The target is Endopeptidase La: MMNKENKESKGAGGRPPKFDEPSRPVTVTLPERTLDLLSLIDPDRGHAIVKIANLALGQERKEPFLAEVVEMTPESGVIVVGPNRSLRTIPFLKLIEVTPARFVLALEPGNDFMALEVALMDLLAELPEDQDSERKMIEKLLEQIRVVRRSERGYVAEILLVAKSGD

The starting minibinder is: SDLDDVKLEVTFPPGMSDEDRRIFTFNFAKYLLEDFGNERLALSGMKSYLESVNEKERRKFLRMVYGIENLRRLYERGQ

Predicted starting complex, target first:
Amino acid sequence: MMNKENKESKGAGGRPPKFDEPSRPVTVTLPERTLDLLSLIDPDRGHAIVKIANLALGQERKEPFLAEVVEMTPESGVIVVGPNRSLRTIPFLKLIEVTPARFVLALEPGNDFMALEVALMDLLAELPEDQDSERKMIEKLLEQIRVVRRSERGYVAEILLVAKSGD
Amino acid sequence: SDLDDVKLEVTFPPGMSDEDRRIFTFNFAKYLLEDFGNERLALSGMKSYLESVNEKERRKFLRMVYGIENLRRLYERGQ
């Protein structure tokens, strides 16, 4: 039995969108085990992939997680960010993965939020124009750092990672 | 580099009171455990703090930990 009837569109002037937002078809090759796991999440592979991506970026519906200061005391907190490839190019910045797609910011000793702000501004100036999601997150992070530095929220503790004994 | 293999140690700004450092550490451990289920980092942070403070501050911190069932269980299991 051929599946042509299931793919047929009757519409004149357009087809109903599969998603509430702009979308494009793509073709990927995945391991069979991964395809099985996706089918457990949603019978429609497109919806399963979107569901996984949204879960990994936080529980924000259509919007990826950007950056947030999480209050620990009235005067201090930690900065939590989502995934961003550009941030990994800053040599003194460490991202501590606390859960999939969520990272706590830490600075290597000898660096402060002023040094980070400068690095972020340089990064923004160098980002290609087609990196909108990377840009939005860096802009949000920069906004959060500026708020922290102006003492509106007090100090943000600088988290220092120490390597395990043996290295 | 995988961060799962590192000890979590917080460096506080000069002038942050002992009380605020204790509350920060408690709330950070609680956040890591309850919001993310990251038992390893939550325990690591608590232990690092406890190693760095005197007996008076240690006792105050453990009183807070023992007030939260999930943190108490985690701390006892990590002993």

All the structures and binding outcomes described here are computed predictions, not measurements.

The first mutant of the binder carries F36E and V53I, and its modelled interface deteriorates sharply. In the parent, the best design so far, Phe36 of helix 1 rests against target Val98 and Thr99, while binder loop residue Val53 makes no stable contact. The mutant cannot be placed reliably on the target. A charge beside a hydrophobic valine is the likelier cause, although the two mutations are not tested separately.

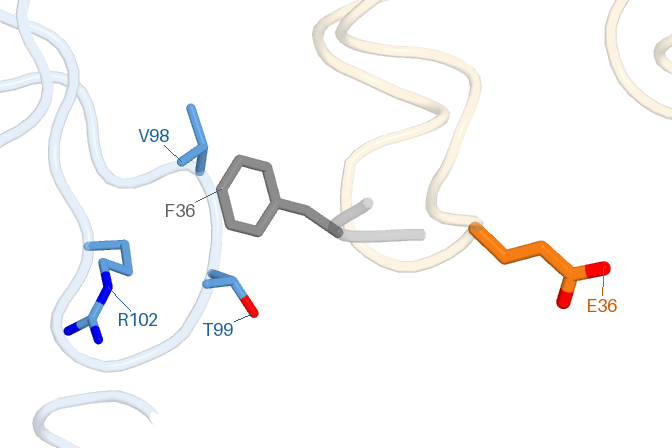
F36E overlaid on the parent's pose, with the old side chain in gray, the new one in orange, and target Val98, Thr99 and Arg102 in blue. Throughout, dashed lines are the polar contacts of just the one model drawn; the description keeps to bonds found in a majority of the models.

Pairing F12L with P13D also brings a large deterioration. Both sit in a binder loop, where Pro13 lies against target Tyr155 and Phe12 has no lasting partner. No dependable binding pose emerges for the mutant. Proline stiffens a loop and packs well on aromatic rings, and aspartate may sacrifice both benefits, though F12L could contribute.

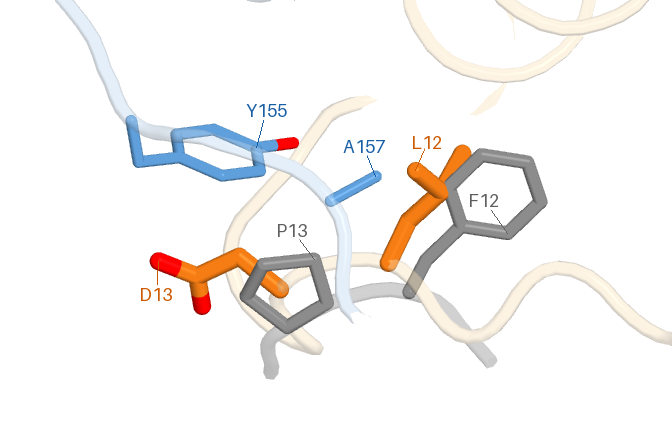
P13D and F12L, shown with target Tyr155 and Ala157.

With K7F and Y31F, the modelled interface deteriorates severely. In the parent, Lys7 of strand 1 only grazes target Val162 and Lys164, whereas Tyr31 of helix 1 packs against target Val70, Met72 and Val80. The mutant's position is uncertain. Phenylalanine keeps the tyrosine's ring and ought to suit such nonpolar neighbours, so the contacts do not explain this result.

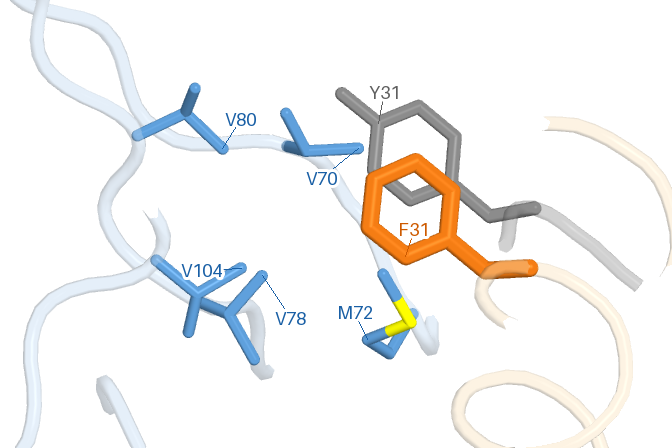
Y31F among target Val70, Met72, Val78, Val80 and Val104.

E9I alone makes the modelled interface deteriorate greatly. Glu9, in the binder's strand 1, brushes target Leu160, Leu161 and Val162, and with isoleucine there is no convincing pose. Those hydrophobic neighbours might seem to invite isoleucine, but being near a residue is different from packing against it. This position may prefer a polar side chain.

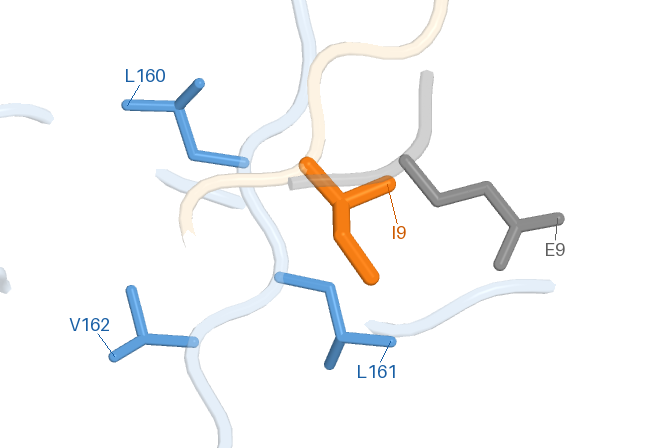
E9I beside target Leu160, Leu161 and Val162.

The next mutant combines F28Y and F36Y, and the modelled interface deteriorates markedly. On the parent's helix 1, Phe28 meets target Met72 and Val78, and Phe36 meets target Val98 and Thr99. Each mutation adds a hydroxyl, which is costly to bury without a hydrogen-bond partner. That cost, at either site, could be why the mutant has no well-defined placement.

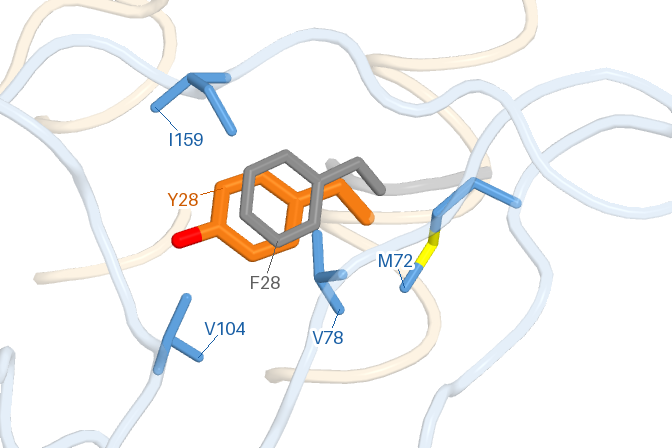
F28Y with target Met72, Val78, Val104 and Ile159.

F24V together with L41Y produces another steep deterioration. Phe24 of binder helix 1 spreads across target Met72, Ser76, Gly77 and Val78, and Leu41 of binder helix 2 touches target Val98. The mutant cannot be positioned with confidence. Valine may be too short to replace the ring, tyrosine may be too bulky to replace the leucine, or both.

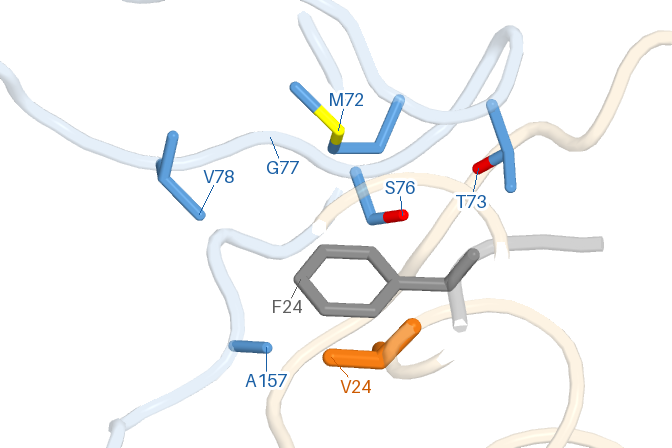
F24V overlaid on the parent's pose, with target Met72, Thr73, Ser76, Gly77, Val78 and Ala157.

When E9Q and F36M are made together, the modelled interface improves. Where binder Glu9 only skimmed the target, Gln9 forms a backbone-to-backbone hydrogen bond with target Leu160, the kind that pairs neighbouring strands. Binder Met36 keeps the packing on target Val98 and Thr99, reaches Arg102 and adds a backbone hydrogen bond to Thr99. A neutral polar residue and a flexible hydrophobic one plausibly let the backbones settle together, but neither can take sole credit. This mutant becomes the parent.

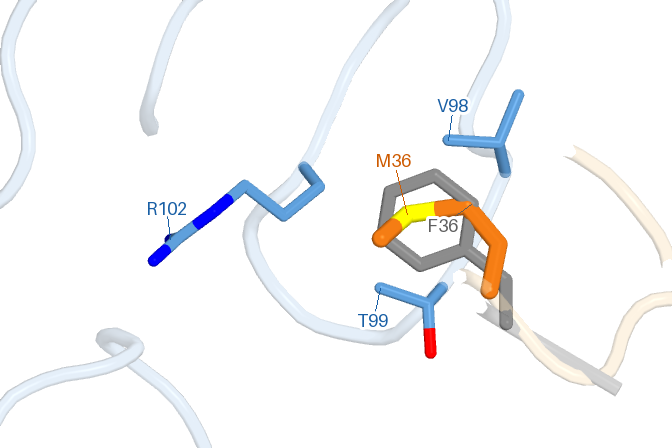
F36M with target Val98, Thr99 and Arg102.

Adding V10A and M36S to the new parent causes the modelled interface to deteriorate sharply. Val10 of binder strand 1 had packed against target Ile159, and binder Met36 against target Val98, Thr99 and Arg102. Both replacements are smaller, and the loss of hydrophobic surface probably explains why no reliable pose remains.

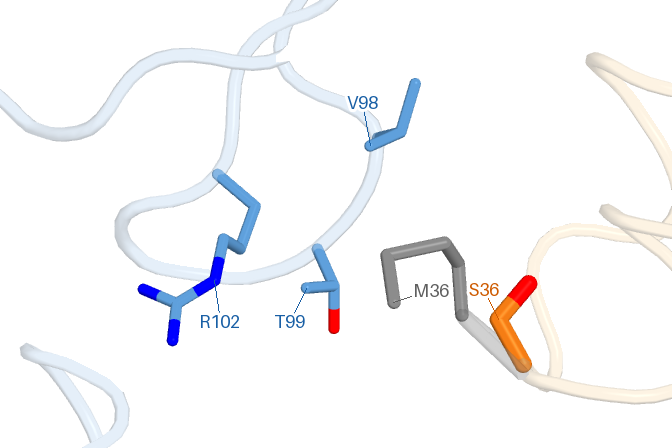
M36S overlaid on the parent's pose, near target Val98, Thr99 and Arg102.

K7W leaves the modelled interface essentially unchanged. In this parent, Lys7 shares a backbone hydrogen bond with target Val162; binder Trp7 instead leans on target Lys164. One interaction appears to be traded for another of similar worth, and the mutation is not carried forward.

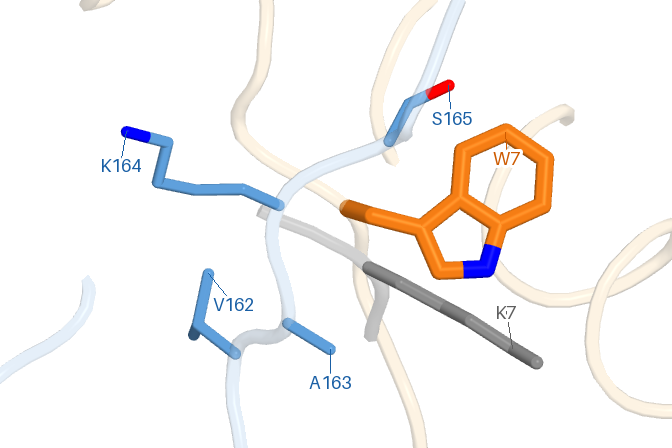
K7W alongside target Val162, Ala163, Lys164 and Ser165.

From K7L and L32Y comes a severe deterioration. The parent's Lys7 bonds to the backbone of target Val162, and its Leu32, on helix 1, sits against target Val98. The mutant has no trustworthy pose. Because leucine can make the same backbone bond as lysine, suspicion falls more on the aromatic ring at binder position 32, which may crowd the target.

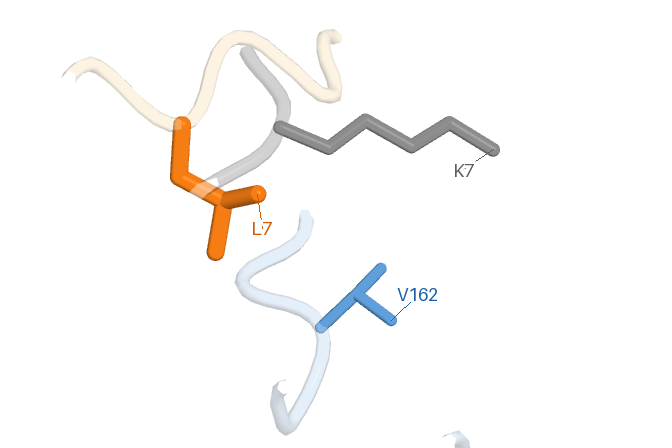
K7L next to target Val162.

In the mutant bearing Q9L and N38Q, the modelled interface deteriorates greatly. Binder Gln9 had paired with target Leu160, and binder loop residue Asn38 had hydrogen-bonded to the backbone of target Val98; now the whole arrangement is in doubt. Glutamine's extra carbon could misalign the latter bond, while leucine echoes the hydrophobic change in E9I. Either may be responsible.

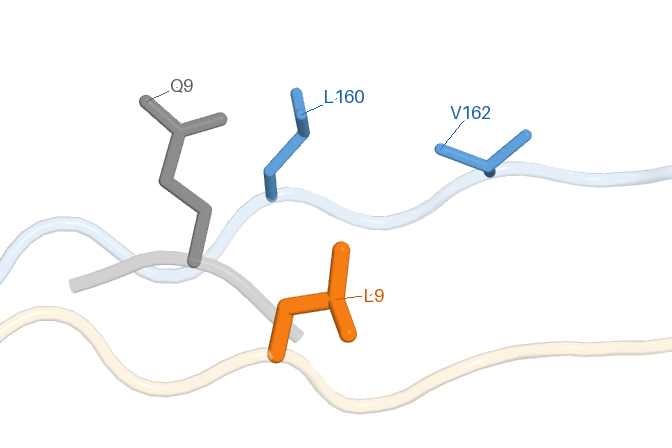
Q9L with target Leu160 and Val162.

With K7M, the modelled interface holds about level. Binder Met7 keeps the backbone hydrogen bond that lysine made with target Val162, and binder Val6 gains packing on that same residue without an evident benefit. As with K7W, the lysine's charge seems dispensable. The parent keeps Lys7.

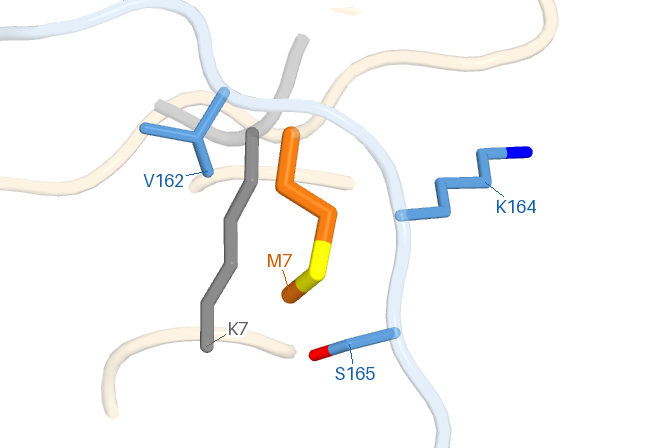
K7M near target Val162, Lys164 and Ser165.

Y31W is tried next, and the modelled interface improves. In the current parent, Tyr31 contacts target Val70 and Met72. Tryptophan retains these and extends to target Val80, Val98 and Val104, so its larger ring system seems to fill this hydrophobic patch more completely. Elsewhere, binder Phe12 picks up target Ala157, while binder Phe28 gives up target Val104. Y31W joins E9Q and F36M in the parent.

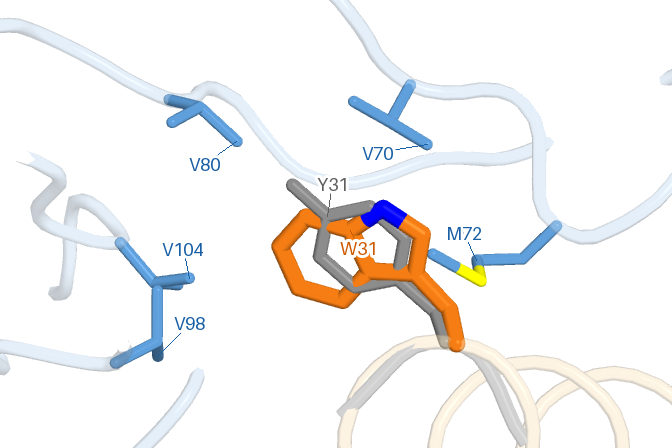
Y31W among target Val70, Met72, Val80, Val98 and Val104.

Under D4R and F24L, the modelled interface deteriorates. Binder loop position 4 has no steady contact with either side chain. Binder Phe24, however, had covered target Met72, Ser76, Gly77, Val78 and Ala157, and leucine reaches only Met72. Binder Val10 and Phe12 also lose their hold on target Ile159 and Ala157, respectively. Hydrophobicity alone apparently cannot stand in for a broad, flat ring.

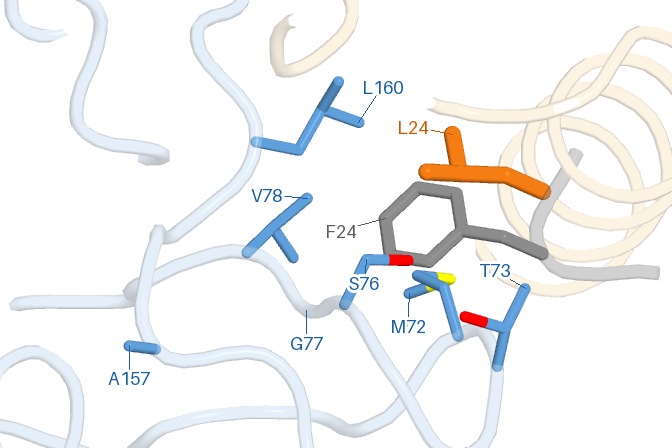
F24L with target residues including Met72, Ser76, Gly77, Val78 and Ala157.

V10A plus F24M likewise makes the modelled interface deteriorate. Binder Met24 keeps only target Met72 from the phenylalanine's footprint, and binder Ala10 merely skims target Glu158, Ile159 and Leu160, where valine had packed on Ile159. Binder Phe12 comes away from target Ala157, and binder Phe28 from target Ile159. Both mutations thin the packing, so both may share the blame.

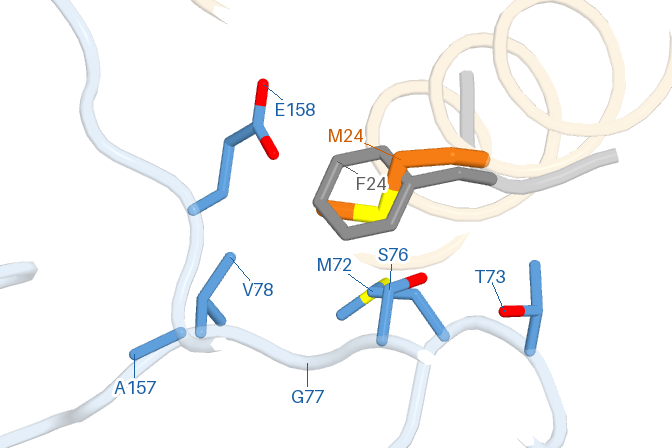
F24M with target residues including Met72, Ser76, Gly77, Val78 and Glu158.

Combining F24Y and L32F leads to a large deterioration. In the parent, Phe24 lies over the target surface around Gly77, and Leu32 abuts target Val98. The mutant finds no clear placement. Both side chains grow, which suggests little spare room at one or both sites and agrees with the earlier mutant containing L32Y.

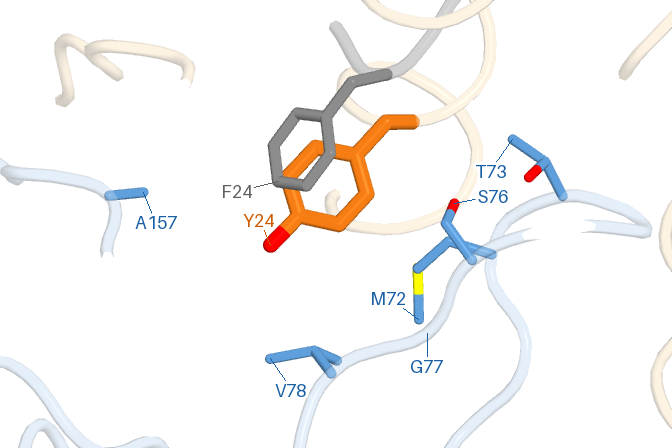
F24Y with target Met72, Thr73, Ser76, Gly77, Val78 and Ala157.

With D4L and N27D, the modelled interface deteriorates severely. Binder position 4 again makes no stable contact. Asn27 of binder helix 1 had both packed on target Met72 and hydrogen-bonded to its backbone; aspartate touches target Met72 and Thr73 but lacks the bond. Binder Pro13, Ile23 and Phe24 also lose contact with target Tyr155, Thr73 and Ser76, respectively. Asparagine's amide can donate a hydrogen bond and aspartate's carboxylate cannot, a likely reason for so large an effect from so similar a shape.

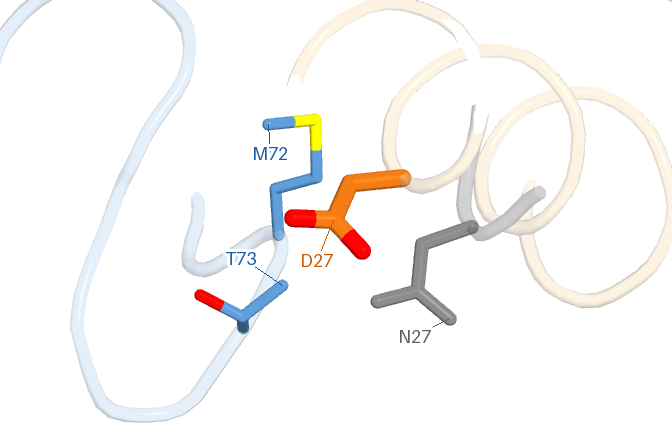
N27D beside target Met72 and Thr73.

After V10S and P13L, the modelled interface deteriorates. Binder Leu13 still rests on target Tyr155, as proline did, but binder Ser10 loses the valine's packing on target Ile159. The backbone bond from binder Lys7 to target Val162 disappears too, as does the contact of binder Phe12 with target Ala157. This pattern suggests that a small polar residue loosens the strand, although P13L may play a part.

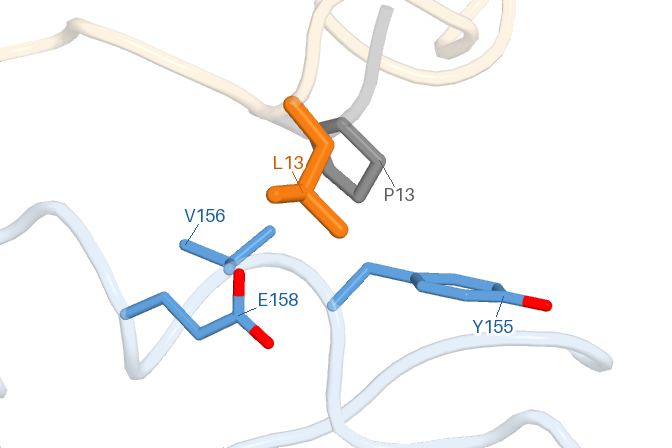
P13L with target Tyr155, Val156 and Glu158.

The best design overall carries E9Q, F36M and Y31W, and its modelled interface is confidently predicted and greatly improved over the start. Its sequence is: SDLDDVKLQVTFPPGMSDEDRRIFTFNFAKWLLEDMGNERLALSGMKSYLESVNEKERRKFLRMVYGIENLRRLYERGQ

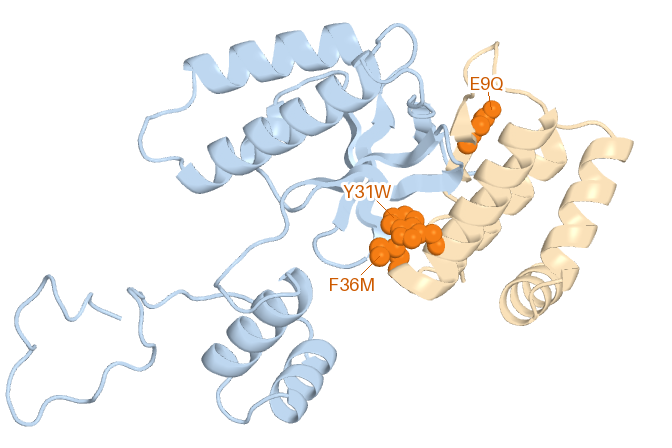
The whole final complex, with the target in pale blue, the binder in pale orange, and the side chains changed by E9Q, Y31W and F36M as orange spheres.

The predictions favor a binder that pairs a strand with the target and covers the adjoining hydrophobic surface with a helix. Along that strand, binder Lys7, Gln9 and Thr11 make backbone hydrogen bonds with target Val162, Leu160 and Glu158. Binder position 7 tolerates methionine or tryptophan, position 9 appears to suit a neutral polar residue, and position 10 seems to need valine's bulk against target Ile159.

On the binder's helix 1, the clearest preference is tryptophan at position 31, spanning the target's valine-rich patch. Evidence from paired mutations also favors phenylalanine at 24 and 28, leucine at 32 and flexible methionine at 36, with asparagines at 27 and loop position 38 bonding to the backbone of target Met72 and Val98. The predictions argue against branched hydrophobic residues at binder position 9, smaller side chains at 10 or 24, added hydroxyls at 24 or 28, aromatic rings at 32, polar or charged residues at 36, and losing the hydrogen-bond donor at 27.